A lone tryptophan sits in the largely helical site we are looking at, on a bacterial DUF3303 domain-containing protein. Our binder is an antibody Fv. Nobody has measured binding here: every structure and outcome is a computed prediction.

Here is the target: MKFMINWTVHEDKRHEVLQTFGSMTPEDDAAQRGPSMTQIGRWHEPVSGTGVAIVEADSMDTVTAFLLNWNHVCDIEVTPVLDDAETRAVVQSLS

And the starting antibody: VH: EVQLVESGGGLVQPGGSLRLSCAASGFNFRQNDMNWVRQAPGKGLEWVSYISDDGSTIYYADSVKGRFTISRDNAKNSLYLQMNSLRAEDTAVYYCAREATFISRYGPISILLYWGQGTLVTVSS VL: DIVMTQSPLSLPVTPGEPASISCRSSQSLLDSNGNILLDWYLQKPGQSPQLLIYLVSNLVSGVPDRFSGSGSGTDFTLKISRVEAEDVGVYYCMQNLDLITFGQGTRLEIK

Modelled complex:
């Protein structure tokens, strides 16, 4: 399943979170995500401390367990999403 | 890619001295705490020493305290271990290891994530 | 120092069968924030140690899901649901609450 993650870093935590992310290598970041979640893409707006990621995981449980490490410093919204082909398949199945 | 390459190991007599180096690349060395861990032949892992990112905090295992000195040169991305008054029991493969910061629900934690390939120190007469 | 005690020290297994490794600490590994600072490493023959599991139960990326970790208090367990040939090596538990210490290691071998 694919999930869209939108976050906003808490105003009083913005500098701290940016410093932490800046010190992480891509390998550090990937290691912490674990084997059960794949990042399709991630985009940051670091001035306002916001961003969006698309991830793939077998269940919401996996995504939740990961994001609960972050919600003390961010407000986070998670939305299940479909890509183009998945959306077309669902619409076609209704006929 | 994170790389840690140890060097300076070799054969040394008891009472002698040796200086190990660890060359770091692929990460911002000056923002990461570093450790030395050793492994005697056929034995388990033993932590040796820790140094903070700015060098202000240093710890040693009791077995090496007063004989070994950890240091770092952040301009050269290098970690060092000066080993003096070497003993037969110091014979081991010496690894440098980088701490990574992971975020948990209870705040940041340090993880010994990356290890070099090690350098062998043999203390023998 | 916090003493870390592993059992068994030698673990011969048949491929495809489960394996279980125990680690006991001489005191609680709970830090003041609520983290339990217990990690598991694998050292494959001729290689450096590699992190498998951090904070008791969290798998590092690239580690197969046949590995799991559990525990509380002072008693911790690493399990492999179906051992494969590539799992051969020495497994260490490690605490990082006070000056790092490792368990003695558990040598997993295919018989």
């Amino acid at each position: 399943m694919k999930f869209m993650i939108n976050w906003t870093v808490h105003e009083d935590k913005r500098h701290e979170v940016l410093q932490t992310f800046g010190s992480m290598t891509p390998e550090d970041d990937a290691a912490q995500r674990g084997p059960s979640m794949t990042q399709i893409g991630r985009w940051h707006e670091p001035v306002s401390g916001t961003g969006v990621a698309i991830v793939e995981a077998d269940s919401m449980d996996t995504v939740t367990a990961f994001l609960l490490n972050w919600n003390h410093v961010c407000d986070i919204e998670v939305t299940p999403v479909l890509d183009d082909a998945e959306t077309r398949a669902v619409v076609q199945s209704l006929s | 890619e994170v790389q840690l390459v140890e060097s300076g190991g070799g054969l040394v007599q008891p009472g002698g001295s040796l200086r190990l180096s660890c060359a770091a690349s692929g990460f911002n060395f000056r923002q990461n705490d570093m450790n030395w861990v050793r492994q005697a032949p056929g034995k388990g892992l033993e932590w040796v020493s820790y140094i903070s990112d700015d060098g202000s905090t240093i710890y040693y295992a009791d077995s090496v305290k007063g004989r070994f000195t950890i240091s770092r040169d952040n301009a050269k991305n290098s970690l060092y271990l000066q080993m003096n008054s070497l003993r037969a029991e110091d014979t081991a493969v010496y690894y440098c290891a980088r701490e990574a910061t992971f975020i948990s629900r209870y705040g940041p934690i340090s993880i010994l994530l990356y290890w070099g390939q090690g350098t062998l120190v043999t203390v023998s007469s | 120092d916090i003493v870390m005690t592993q059992s068994p020290l030698s673990l011969p297994v048949t491929p495809g069968e489960p394996a279980s490794i125990s680690c006991r600490s001489s005191q609680s590994l709970l830090d003041s924030n609520g983290n339990i600072l217990l990690d598991w490493y694998l050292q494959k023959p001729g290689q450096s140690p590699q992190l498998l599991i951090y904070l008791v139960s969290n798998l590092v990326s690239g580690v197969p899901d046949r590995f799991s970790g559990s525990g509380s208090g002072t008693d911790f367990t690493l399990k492999i649901s179906r051992v494969e040939a590539e799992d051969v090596g020495v497994y260490y538990c490690m605490q990082n609450l006070d000056l790092i210490t490792f368990g003695q290691g558990t040598r997993l071998e295919i018989k």

Numbering is sequential along each chain, and residues without a chain label are the target's. Initially, heavy-chain CDR-H3 reaches the tryptophan, W70, as well as D28 and Q32, while light-chain CDR-L2 covers A31, G34 and P35.

We begin with heavy-chain F102Y + light-chain S61R. The phenylalanine rests on A31 and Q32; the serine lies against A31 and G34, sharing a backbone hydrogen bond with A31. The predicted effect is strongly negative. No reliable pose emerges, so crowding by the larger side chains is only a guess.

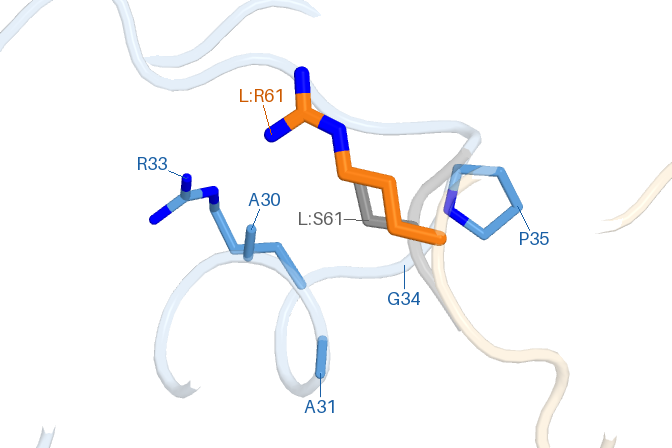
Light-chain S61R near target A31 and G34, with the old side chain gray, the new one orange and target residues blue. Only one of the repeated predictions is pictured each time, with dashes for its possible hydrogen bonds; some don't hold up in repeat predictions, and the text doesn't count them.

Next comes heavy-chain P108L + light-chain V60I. The CDR-H3 proline has no steady contact, and the CDR-L2 valine touches A31. The calculation favors this pair, which becomes the current lead. Isoleucine keeps A31, and leucine grazes E16 and T20. Heavy-chain I103 trades T20 for H72, heavy-chain S104 gains a backbone hydrogen bond to H72, and light-chain Y54 loses its bond to Q32. The gain may come from CDR-H3 resettling.

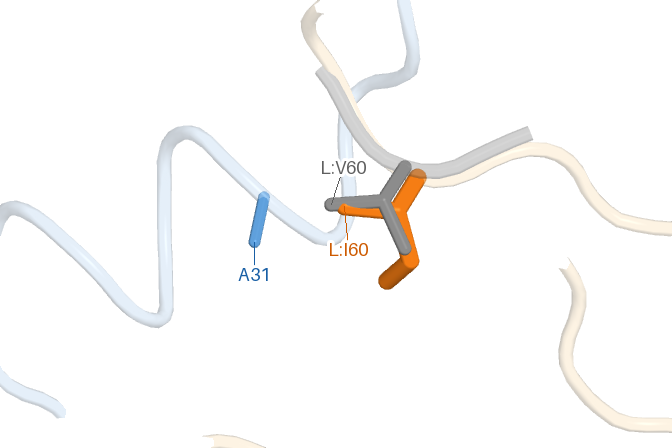
Light-chain V60I beside target A31.

Heavy-chain T101Y + I103K replaces a threonine that brushes M24 and an isoleucine that contacts W70 and H72 while its backbone bonds to Q32. We expect a weaker binder. The pose is uncertain, though a charge beside tryptophan could be costly to bury.

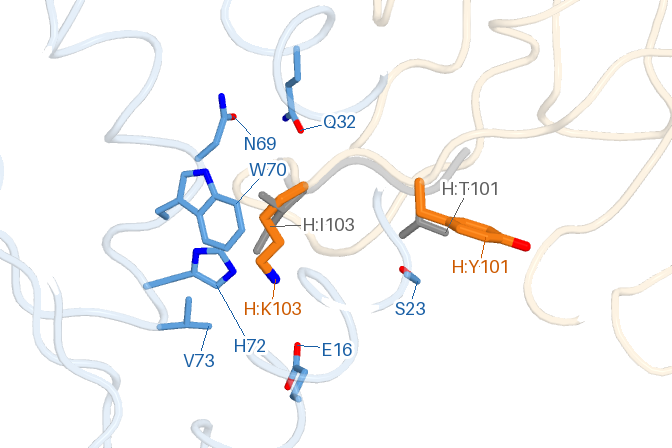
Heavy-chain T101Y + I103K with target S23, Q32, W70 and H72.

Now consider heavy-chain Q31F + light-chain S61N. The CDR-H1 glutamine skims G22 and S23, while the serine hydrogen-bonds to the backbone of A30, A31 and G34. The result is superior by the score, and we keep both. Phenylalanine settles on S23, asparagine lies against the serine's partners without those bonds, and the backbone of heavy-chain E1 bonds to E27. The new contacts may outweigh the lost ones.

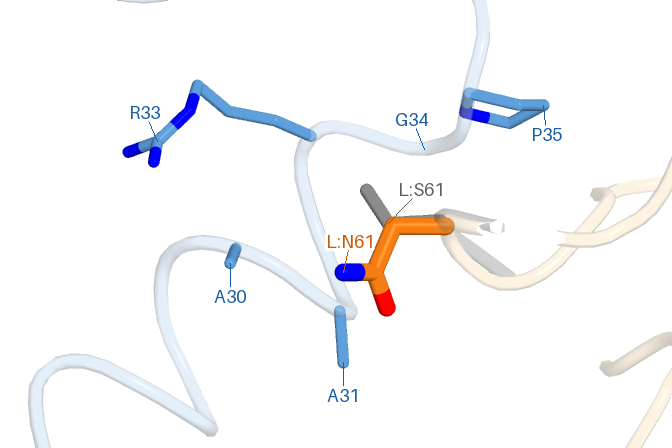
Light-chain S61N with target A30, A31 and G34.

Heavy-chain F31R + T101Y swaps that phenylalanine on S23 and the threonine lightly touching T20, M24 and Q32. The calculation disfavors it. Arginine finds no stable partner and tyrosine only grazes the surface, so lost packing on S23 is a plausible cause.

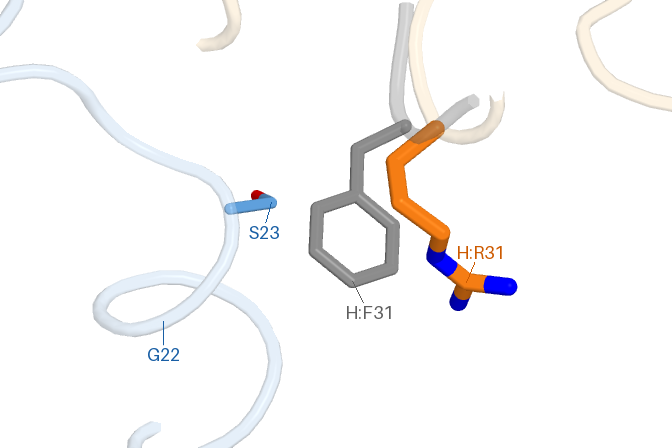
Heavy-chain F31R near target G22 and S23.

In heavy-chain I103P + light-chain N61S, we change the isoleucine on W70 and H72 and revert the asparagine on A30, A31 and G34. This is expected to be a much weaker binder, and it cannot be placed confidently. Serine was tolerated earlier, so suspicion falls on proline, which constrains the loop and lacks the amide hydrogen that may bond to Q32.

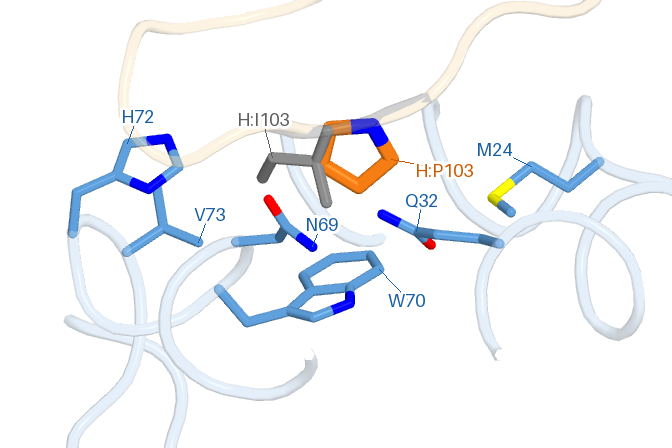
Heavy-chain I103P with target Q32, W70 and H72.

Heavy-chain I103M + light-chain L59R changes the same isoleucine, along with the CDR-L2 leucine on P35. The predicted effect is positive, and both join the current lead. Methionine retains W70 and the Q32 bond but releases H72; arginine stays on P35. Heavy-chain V2 and L108 settle onto T25 and T20, respectively. Perhaps a flexible, nonpolar side chain seats the loop better, but neither change is isolated.

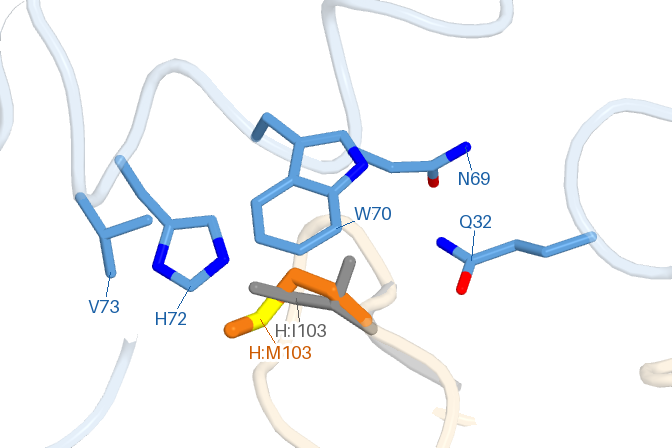
Heavy-chain I103M with target Q32, W70 and H72.

What about heavy-chain N32H + Y114F? The CDR-H1 asparagine just reaches S23; the CDR-H3 tyrosine leans on E27 and hydrogen-bonds to E27 and D28. We expect a stronger binder, and carry both forward. Histidine bonds to the S23 backbone, phenylalanine keeps the E27 packing, and heavy-chain L113 closes onto D28. Apparently the tyrosine's hydrogen bonds are dispensable in this pairing.

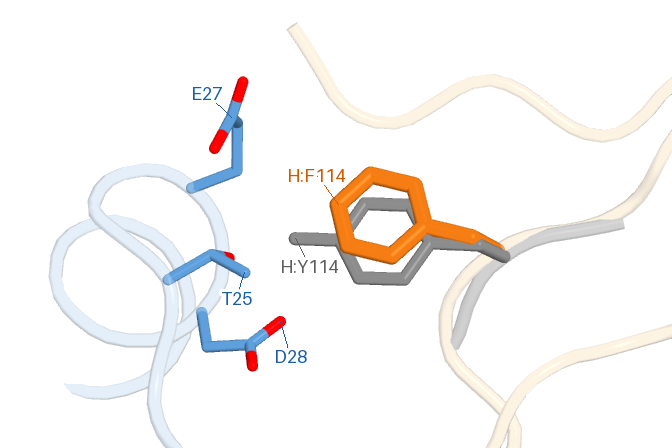
Heavy-chain Y114F beside target T25, E27 and D28.

Light-chain Y54Q + R59E alters a framework tyrosine skimming A31 and Q32, and the arginine on P35. It is inferior by the score. Glutamate keeps P35, but glutamine has no lasting contact and light-chain I60 loses A31. Added negative charge may also suit this acidic target poorly.

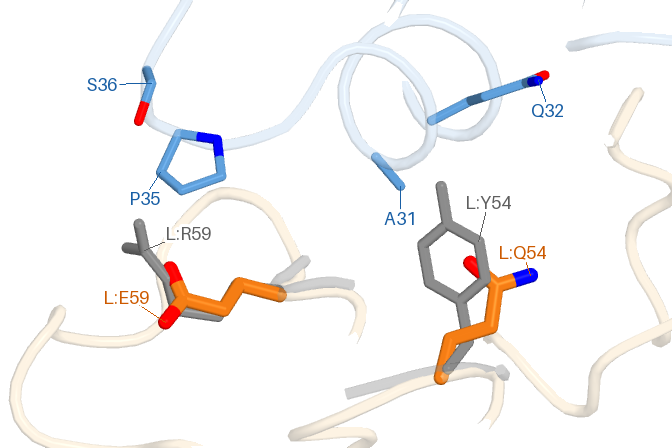
Light-chain Y54Q + R59E with target A31, Q32 and P35.

The next trial, heavy-chain F27S + F102I, removes a CDR-H1 ring on T25 and the CDR-H3 ring on A31 and Q32. The predicted effect is about neutral, so the current lead stays. Serine grazes T25, isoleucine holds only Q32, and some packing elsewhere goes. New contacts from heavy-chain N28 to S23 and T25 may compensate.

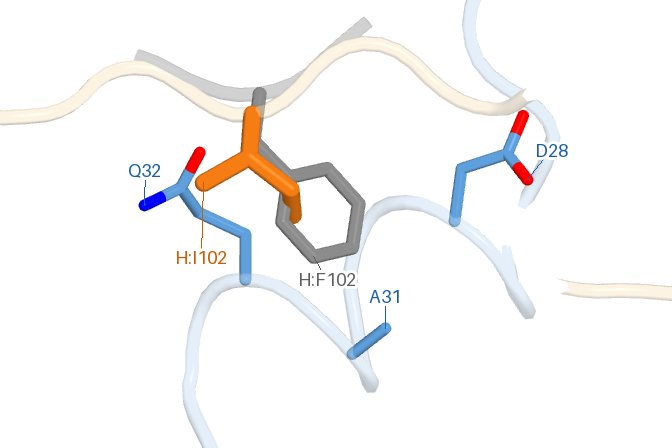
Heavy-chain F102I with target D28, A31 and Q32.

Take heavy-chain R105A + light-chain N61I. The CDR-H3 arginine bonds through its backbone to N69, and the asparagine covers A30, A31 and G34. The pair is disfavored by the calculation. Those contacts all survive, and light-chain R59 gains a bond to S36, so the contacts don't explain it.

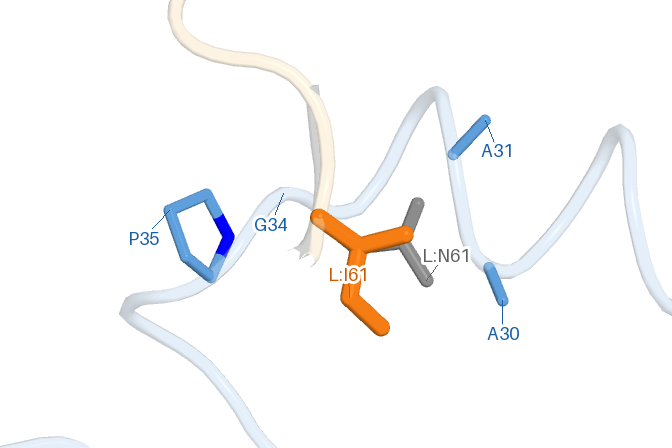
Light-chain N61I with target A30, A31 and G34.

Heavy-chain F102H + light-chain Y54H replaces two rings at A31 and Q32, the first in close contact, the second hardly touching. Here the predicted effect is negative. Only the heavy-chain histidine keeps its contacts, and other packing on T25, D28 and A31 is lost. Smaller, more polar rings may support this patch less well.

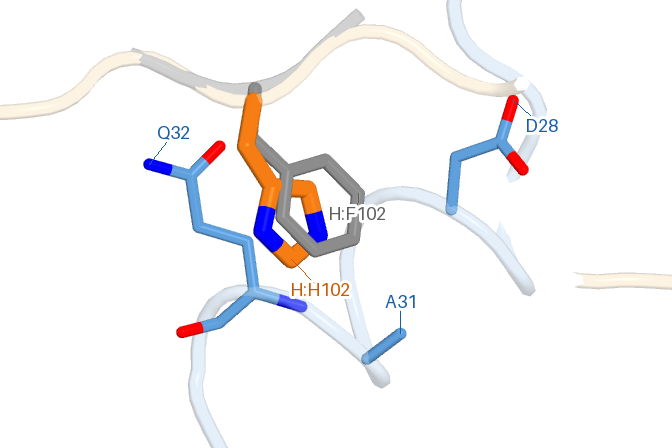
Heavy-chain F102H with target D28, A31 and Q32.

Heavy-chain L108F + L113Q changes two CDR-H3 leucines, one on E16 and T20, the other on D28 and A31. By the score it is far inferior. Phenylalanine adds V17, whereas glutamine only brushes E27, D28 and A31. Losing the second leucine's snug, nonpolar fit seems the likelier cause.

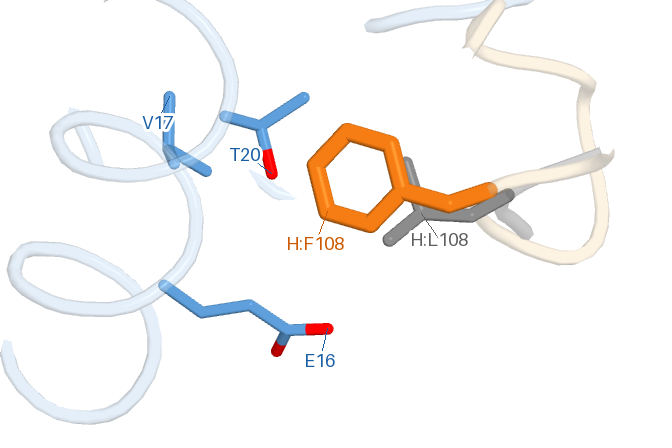
Heavy-chain L108F beside target E16, V17 and T20.

With heavy-chain F31H + R105Y, we revisit the phenylalanine on S23 and the arginine bonded to N69. A weaker binder is expected. Tyrosine preserves the backbone bond and adds L68, but histidine scarcely reaches S23, echoing the packing loss seen with arginine there.

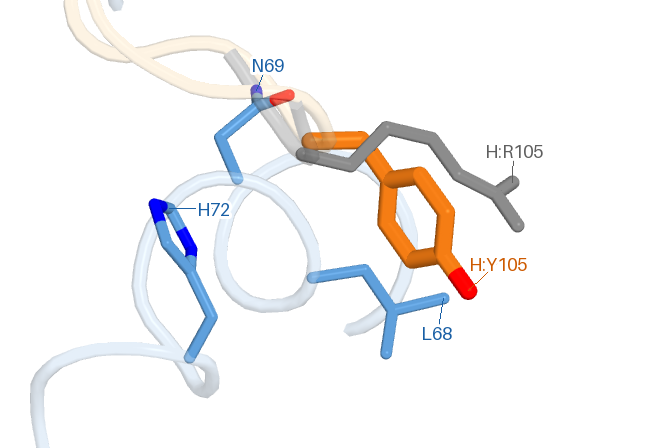
Heavy-chain R105Y with target L68, N69 and H72.

Heavy-chain G107K + light-chain R59K involves a CDR-H3 glycine grazing H72 and the arginine on P35. The calculation strongly disfavors it and gives no dependable pose. Since the light-chain change conserves charge, I suspect the loop needs glycine's small size or flexibility.

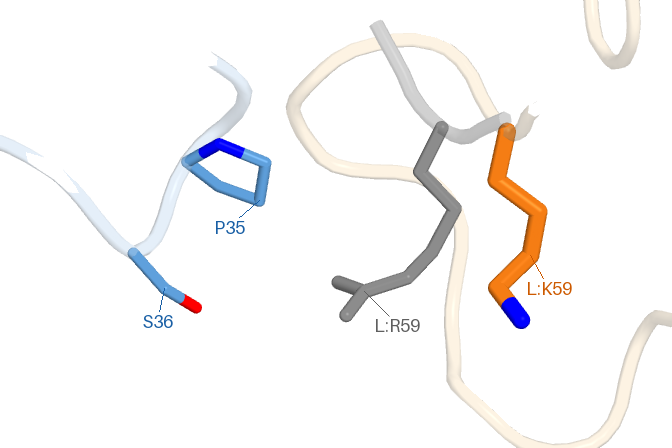
Light-chain R59K near target P35 and S36.

Heavy-chain R98Q + F102N replaces the CDR-H3 arginine salt-bridged to D28 and the ring on A31 and Q32. The predicted effect is large and negative, with the pose unresolved. Losing either the charge pair or the nonpolar packing could be responsible.

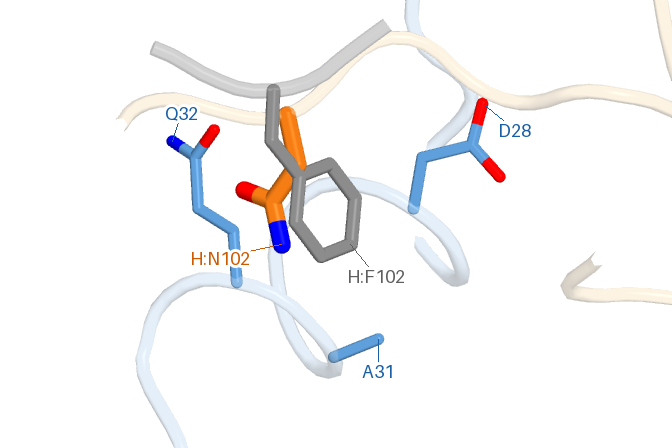
Heavy-chain F102N, laid onto the earlier design's pose, with target D28, A31 and Q32.

Heavy-chain G107S + light-chain I60G changes the glycine near H72 and the isoleucine on A31. This is inferior by the score. Serine still grazes H72, but the new glycine only brushes P35, and light-chain N61 loses G34. Removing a side chain probably loosens CDR-L2.

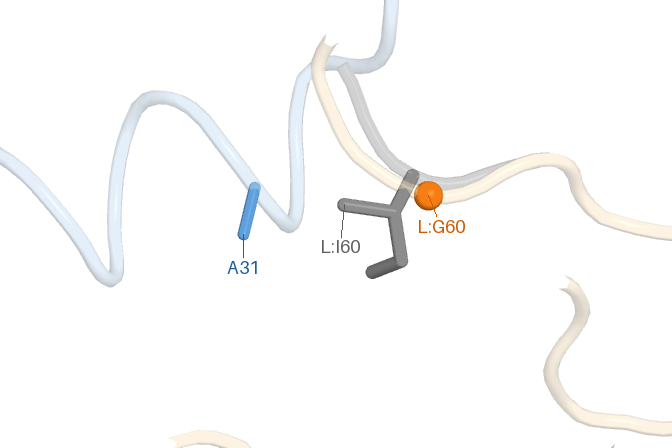
Light-chain I60G beside target A31.

Our best design therefore carries heavy-chain Q31F + N32H + I103M + P108L + Y114F and light-chain L59R + V60I + S61N. It is far superior to the start by the score, with a confidently predicted interface.

Here is its sequence: VH: EVQLVESGGGLVQPGGSLRLSCAASGFNFRFHDMNWVRQAPGKGLEWVSYISDDGSTIYYADSVKGRFTISRDNAKNSLYLQMNSLRAEDTAVYYCAREATFMSRYGLISILLFWGQGTLVTVSS VL: DIVMTQSPLSLPVTPGEPASISCRSSQSLLDSNGNILLDWYLQKPGQSPQLLIYLVSNRINGVPDRFSGSGSGTDFTLKISRVEAEDVGVYYCMQNLDLITFGQGTRLEIK

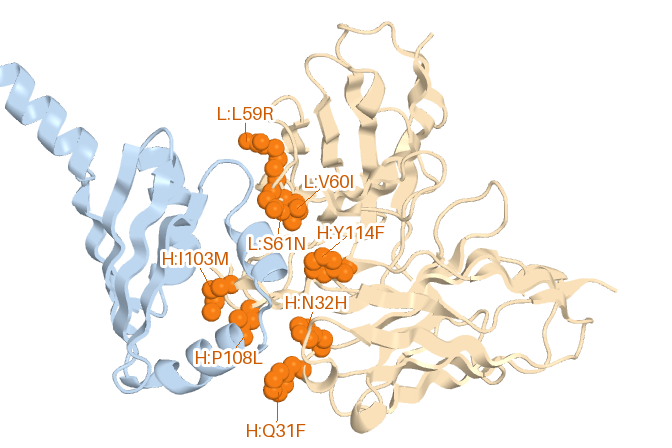
The final complex, with the target pale blue, the binder pale orange and side chains that differ from the start as orange spheres.

So what does this target want? Changes came in pairs, so single-position preferences are inferences. In the heavy chain, the predictions favor a largely nonpolar CDR-H3: methionine at 103 on W70, phenylalanine at 102 and leucine at 113 around A31, leucine at 108 on T20, and phenylalanine at 114 on E27. Heavy-chain R98 pairs with D28, and the loop's backbone bonds to Q32, N69 and H72. At S23, they favor heavy-chain F31 for packing and heavy-chain H32 for a hydrogen bond. Light-chain R59, I60 and N61 cover the stretch from A30 to P35 with a long basic, a branched nonpolar and a compact polar side chain.

The predictions argue against lysine or proline at heavy-chain 103, polar replacements at heavy-chain 31, 102 or 113, giving up heavy-chain R98 or G107, and stripping away the light-chain packing on A31.